# Mutating an antibody Fv against a DUF1636 domain-containing protein

The starting design was an antibody Fv set against loops and helices of a DUF1636 domain-containing protein from Alphaproteobacteria. All structures and binding outcomes described here came from computation, not experiment.

Target: MTAACMQGCTRSVALSVRAPGKMAYLFGETGIADVVDIVTFIEMYSASPDGDLADARPLGQLRFKAIARIPA

Starting design: VH: QVQLVQSGAEVKKPGASVKVSCKASGYTFTDGSITWVRQAPGQGLEWMGWIIPKERVINYAQRLQGRVTMTTDTSTSTAYMELRSLRSDDTAVYYCARLISKGLFSPDEYLDPWGQGTLVTVSS VL: DIQMTQSPSSLSASVGDRVTITCRASQSISIYLNWYQQKPGKAPKLLISAASNLHSGVPSRFSGSGSGTDFTLTISSLQPDDFATYYCQQTYSSSETFGQGTKLEIK

The two are predicted to dock like this:
Amino acid sequence: MTAACMQGCTRSVALSVRAPGKMAYLFGETGIADVVDIVTFIEMYSASPDGDLADARPLGQLRFKAIARIPA
Amino acid sequence: QVQLVQSGAEVKKPGASVKVSCKASGYTFTDGSITWVRQAPGQGLEWMGWIIPKERVINYAQRLQGRVTMTTDTSTSTAYMELRSLRSDDTAVYYCARLISKGLFSPDEYLDPWGQGTLVTVSS
Amino acid sequence: DIQMTQSPSSLSASVGDRVTITCRASQSISIYLNWYQQKPGKAPKLLISAASNLHSGVPSRFSGSGSGTDFTLTISSLQPDDFATYYCQQTYSSSETFGQGTKLEIK
């Protein structure tokens, strides 16, 4: 599993997460307030066989910051 | 058609446990999640918690933490809610319901369909 | 937990009346609010999601509005089928609490 922070959003951070055979995700406008939810996302994503998180309620407000989902 | 069919009514004594089943059909069970909601006679809806079978994530209402267990059996497409140490104020209709999410960035997250409800009566 | 307070707790109205039910959240929930209708002996039924999105098959006399902490469900011209209890539900937090309900009765 690979997660990367991309520069290019204004004063906030973009987060890209992918793994072989799994849905890829891009989140925008992430910051220090999202750290707990990002950890939850990584745990949930690791447990997900295809990475397709149809129910993202555990992610709290991070789920509202998803910019893109890219099928494997 | 998507359906949630719950187990039948139960009568229990205080201190006992109850386990309500919720059998899903008409969709791929591991692609959805189940929320449990109860309603005491003449009262409003009380959120109890939810379970996401695919990623194995569970969240319980704080008020019920320690007394409730939610599980699934993916081979039978069935969700279970067990409530232990029953008290008379646990008398209620217990519902299961499926979460619907309308997609990426969408605030459309809601419960549809609901099961028919299971009356659990706790009496001394 | 985010507390959801509905007003009024009960309401008597006549067929044809315009009815307004309100729901207030203890903190901002943006637009992450649903409205459900429940008739005696039946499971709740979704009316409105995301504060204002009318669910498929729900009559257009139902509408929802609001954002932040204050939300409104409106029935523009009450019909006999609308006498029921109405609940709001927030979906902003993972603990998805309901309002206490508003019982709408025939006058």

Numbering is sequential along each chain. Antibody residues are marked heavy or light, and unmarked residues belong to the target.

Target R57 was surrounded by heavy W50 and L99, hydrogen bonds from heavy S33 and T35, and a salt bridge from light E96. CDR-H2 covered M44, P58 and the loop from S48 to D55, while CDR-H3 reached R63, A66 and R69. Light Y32 and Y92 rested against F64.

## 1. Heavy I52N and heavy F105Y

Predicted binding was much weaker than for the starting design. Heavy I52 in CDR-H2 had lain against D55 and P58, and heavy F105 in CDR-H3 against A66. Both mutations added polarity at nonpolar side chains, but the variant could not be placed reliably, and their effects could not be separated.

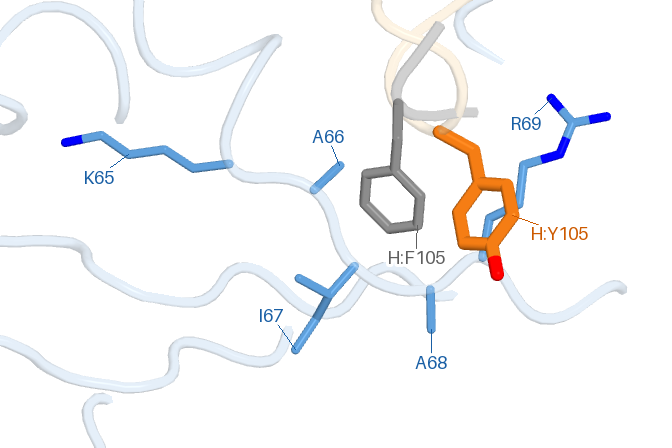
Heavy F105Y near target A66 and R69, with the old side chain gray, the new one orange and target residues blue. Throughout, dashed lines are the polar contacts of just the one model drawn; some don't hold up in repeat predictions, and the text doesn't count them.

## 2. Light S94I

Predicted affinity fell relative to the starting design. In CDR-L3, serine had only grazed R57, whereas isoleucine packed against it. The pose shifted: heavy L104 gained contacts, but the hydrogen bonds from heavy T35 to R57 and heavy E55 to S48 disappeared. The added bulk may have displaced these polar interactions.

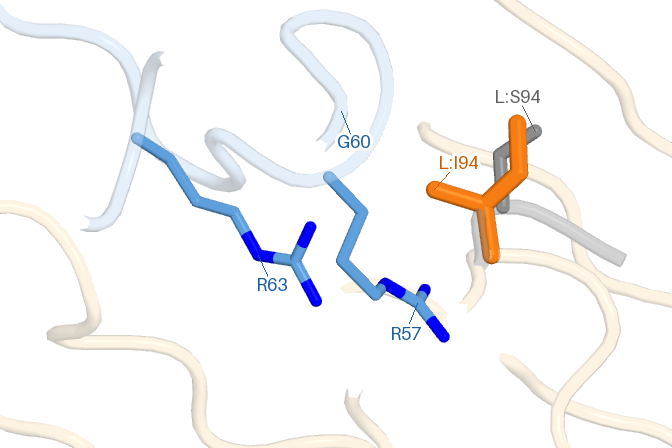
Light S94I with target R57, G60 and R63.

## 3. Heavy I52L and light Y32G

The predicted effect was strongly negative, and no dependable pose emerged. Leucine changed the branching of the side chain against D55 and P58, while glycine removed the CDR-L1 ring that had covered F64. Either could have spoiled the fit.

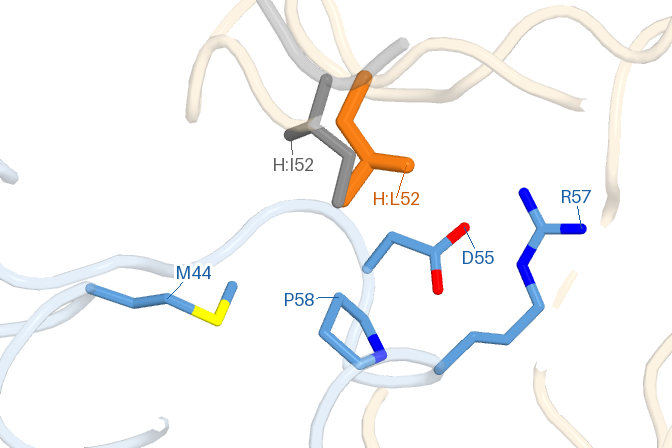
Heavy I52L with target M44, D55, R57 and P58.

## 4. Heavy E109L

Predicted affinity rose, and this design replaced the start as the running best. The CDR-H3 glutamate had formed a salt bridge with R63; leucine instead packed against R57. Heavy L104 gained Y25 and A56 while leaving R69, and heavy S33 and T35 lost their hydrogen bonds to R57. Nonpolar packing along the arginine side chain apparently outweighed the lost polar contacts.

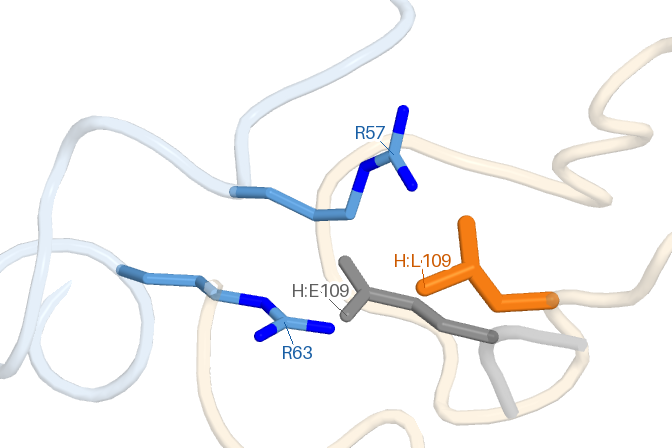
Heavy E109L with target R57 and R63.

## 5. Heavy S33A and light Y32E

Against the new running best, predicted affinity fell sharply. Alanine removed the CDR-H1 hydrogen bond to D55. Glutamate formed a salt bridge with R63 but gave up the tyrosine's packing on R63 and F64, and light T91 lost its backbone hydrogen bond to R63. The new charge pair evidently did not compensate for the combined losses.

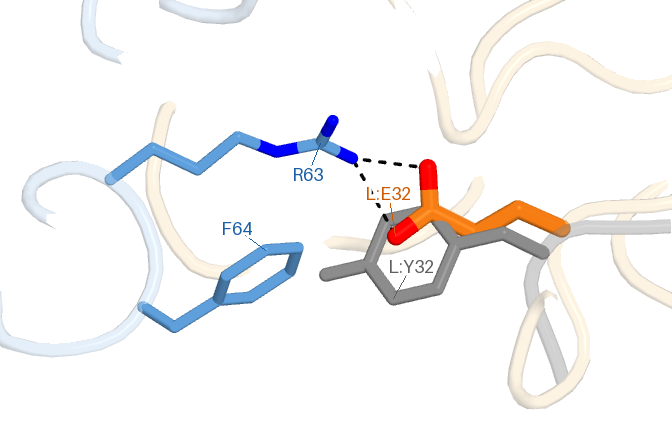
Light Y32E with target R63 and F64.

## 6. Heavy I52Y and heavy L109N

This pair made predicted binding far weaker, leaving the pose uncertain. Tyrosine may have crowded the space beside D55 and P58, and polar asparagine may have been a poor substitute for leucine against R57. Neither was tested alone.

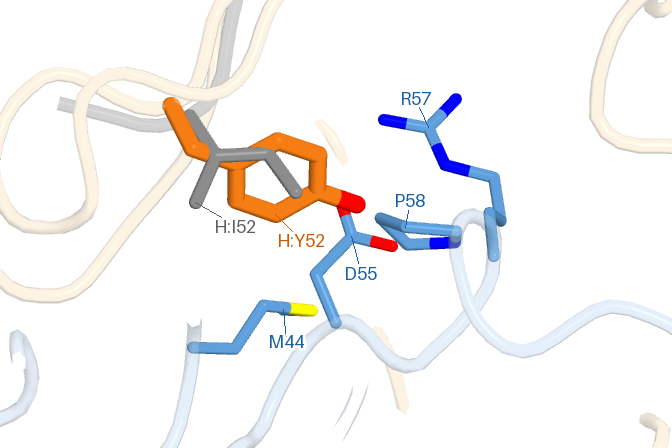
Heavy I52Y laid onto the earlier design's pose, with target M44, D55, R57 and P58.

## 7. Heavy E55R

This single mutation had a large negative predicted effect. The CDR-H2 glutamate had hydrogen-bonded to S48 and nestled against M44 and L53; with arginine, no reliable arrangement was found. A longer side chain unable to accept that hydrogen bond probably suited the site poorly, despite the acidic D50 and D52 nearby.

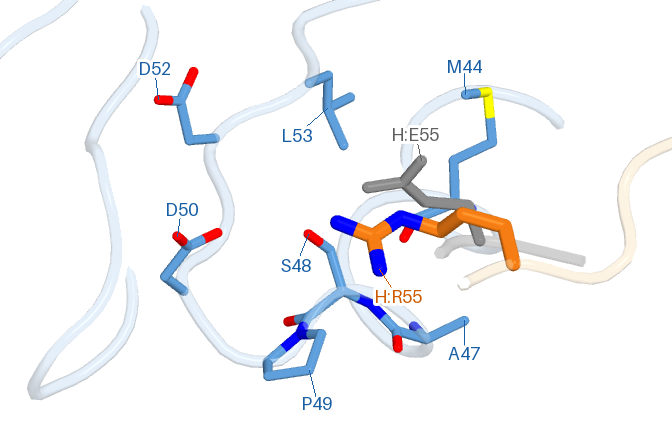
Heavy E55R laid onto the earlier design's pose, with target M44, S48, D50, D52 and L53.

## 8. Heavy G32H

Predicted affinity was essentially unchanged, and the running best was retained. Neither residue at this CDR-H1 position touched the target consistently, which may explain the tolerance. Elsewhere, heavy L104 regained R69.

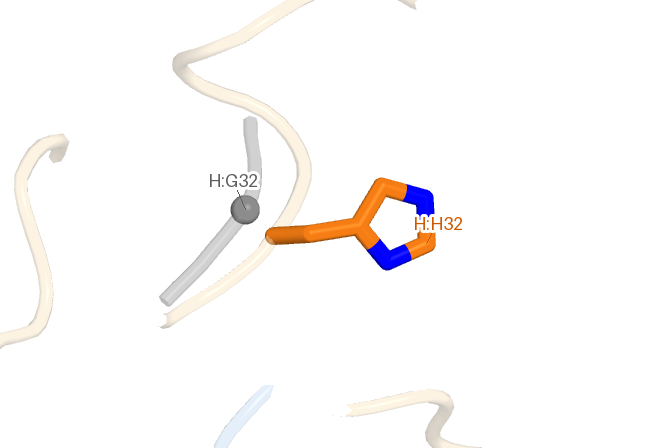
Heavy G32H, with no target residue close enough to be drawn.

## 9. Heavy F105D and light Y92A

The predicted effect was neutral, so neither mutation was kept. Heavy F105 had packed along A66 to R69, whereas aspartate only brushed R63 and A66. Light A92 lost the packing on F64 but preserved the hydrogen bond to R63, which used its backbone. The contacts did not explain why losing both rings cost so little.

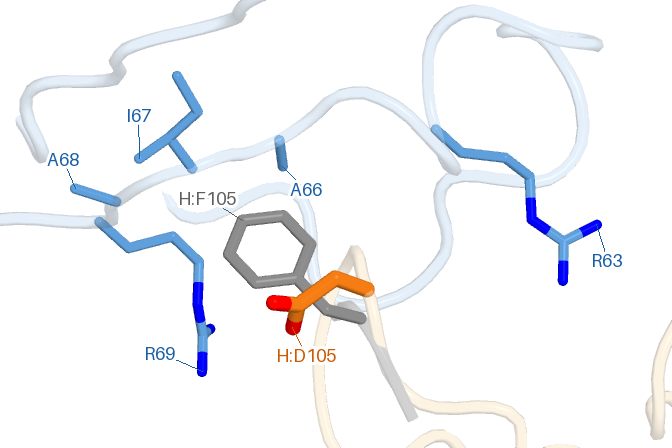
Heavy F105D with target R63 and A66 to R69.

## 10. Heavy S101Y and heavy L104I

Predicted binding stayed about level, and the running best stood. In CDR-H3, tyrosine traded serine's hydrogen bond to the A54 backbone for packing on A54, D55 and A56. Isoleucine kept A56 and exchanged Y25 for R63, A66 and R69. A longer set of contacts did not translate into a predicted gain.

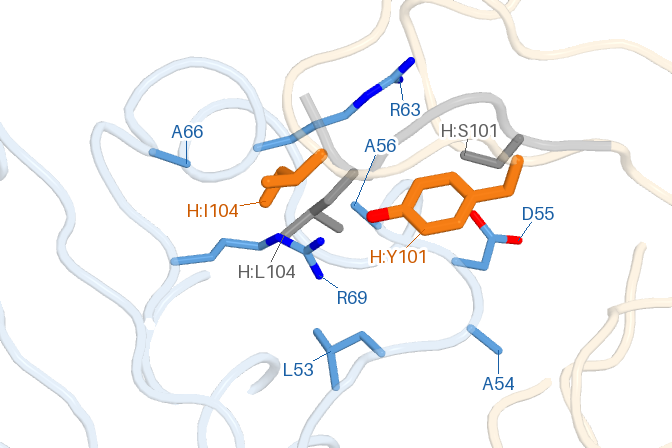
Heavy S101Y and L104I with target A54, D55, A56, R63, A66 and R69.

## 11. Heavy T30I and heavy D31S

Predicted binding was stronger, and both CDR-H1 mutations joined heavy E109L in the running best. Neither original residue had a stable target contact; afterwards heavy I30 still had none, and heavy S31 just reached A54. Heavy T35 recovered its hydrogen bond to R57 and heavy L104 gained A54 and D55, although heavy S101 lost its bond to A54. The benefit seemed indirect, perhaps from loop adjustment or from removing a negative charge near an acidic target loop.

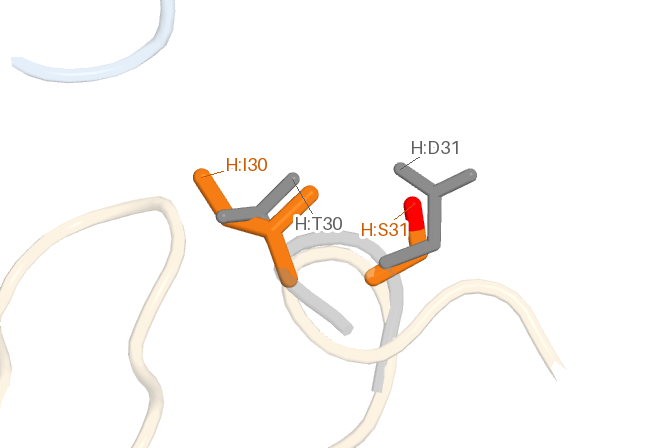
Heavy T30I and D31S, with no target residue close enough to be drawn.

## 12. Heavy I100T and heavy S101K

Predicted affinity rose again, and this design became the running best. Heavy position 100 made no lasting contact before or after. Lysine hydrogen-bonded to the A54 backbone, where serine had been making only marginal contact. Heavy K54 and E55 also engaged A54, while heavy T35 lost its bond to R57. Lysine's reach and charge plausibly suited the acidic loop, but its contribution was not isolated.

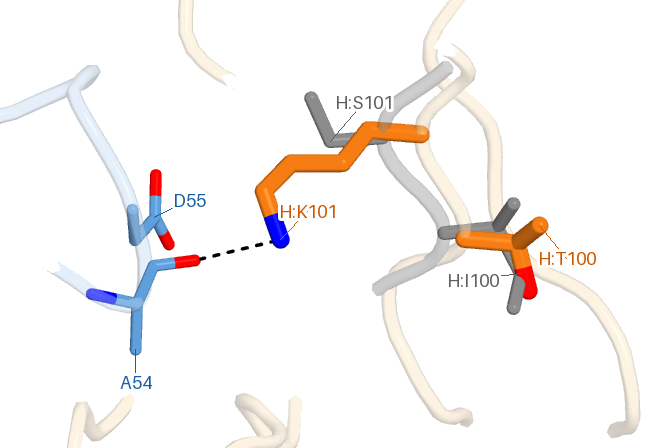
Heavy I100T and S101K with target A54 and D55.

## 13. Heavy W50F and heavy I52T

The predicted effect was negative. Phenylalanine preserved tryptophan's contacts with R57 and P58, but threonine kept only D55, losing P58. Heavy E55 also let go of S48. The two smaller side chains may have loosened the fit of CDR-H2.

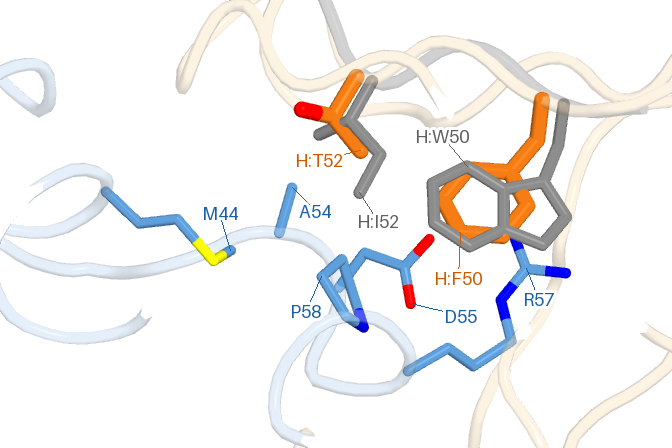
Heavy W50F and I52T with target D55, R57 and P58.

## 14. Light E96F

A steep fall in predicted affinity followed this mutation. In CDR-L3, the salt bridge with R57 gave way to packing against the same residue. With no other contact changes noted, the likely cause was that R57 needed a negative partner, which an aromatic ring could not supply.

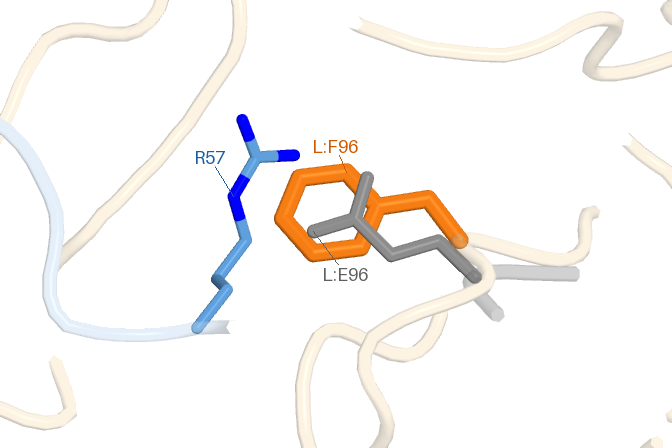
Light E96F with target R57.

## 15. Heavy T35E and heavy L104Y

Predicted binding was far weaker than for the running best. Glutamate formed a salt bridge with R57, which threonine had scarcely touched. Tyrosine hydrogen-bonded to D52 and kept R69, but abandoned leucine's packing on Y25, L53, D55 and A56. Heavy E55 and K101 lost their bonds to the A54 backbone. Disrupted packing or acidic crowding around R57 could have been responsible.

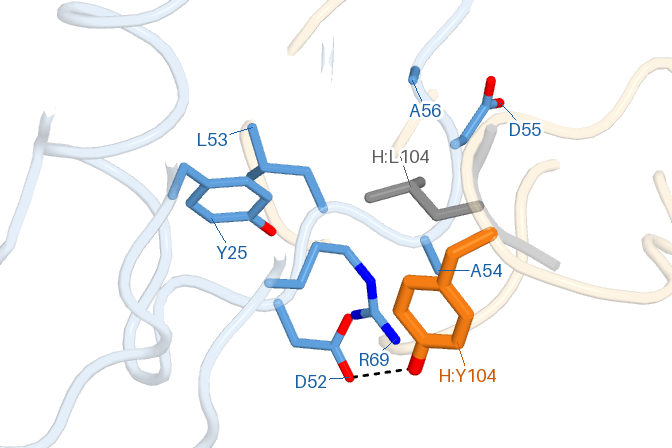
Heavy L104Y with target Y25, D52, L53, A54, D55, A56 and R69.

## The final design

Design 12 was the best overall, carrying heavy T30I, D31S, I100T, S101K and E109L. Its predicted binding was far stronger than at the start, and its interface was modelled with confidence.

Final design: VH: QVQLVQSGAEVKKPGASVKVSCKASGYTFISGSITWVRQAPGQGLEWMGWIIPKERVINYAQRLQGRVTMTTDTSTSTAYMELRSLRSDDTAVYYCARLTKKGLFSPDLYLDPWGQGTLVTVSS VL: DIQMTQSPSSLSASVGDRVTITCRASQSISIYLNWYQQKPGKAPKLLISAASNLHSGVPSRFSGSGSGTDFTLTISSLQPDDFATYYCQQTYSSSETFGQGTKLEIK

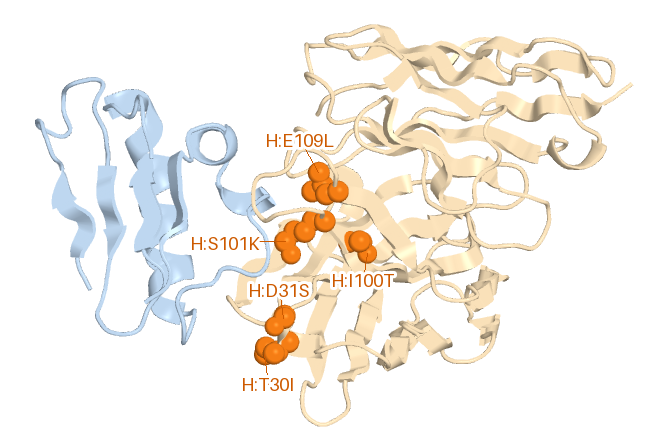
The final complex, with the target pale blue, the binder pale orange and side chains differing from the start as orange spheres.

## What the predictions favor

At R57, the predictions favored an acidic partner at light 96, with nonpolar packing from heavy W50, L99 and L109. Along the S48 to D55 loop, they favored glutamate at heavy 55. The best design also paired heavy K54 with D50, heavy S33 with D55 and heavy K101 with the A54 backbone.

Heavy I52 beside P58, heavy L104 beside Y25 and A56, and light Y32 against F64 appeared worth keeping, although each was only changed alongside another mutation. The rings of heavy F105 and light Y92 seemed less critical in the background tested.

The predictions argued against arginine at heavy 55, isoleucine at light 94 and phenylalanine at light 96. They also cautioned against adding salt bridges at the expense of existing packing and backbone hydrogen bonds.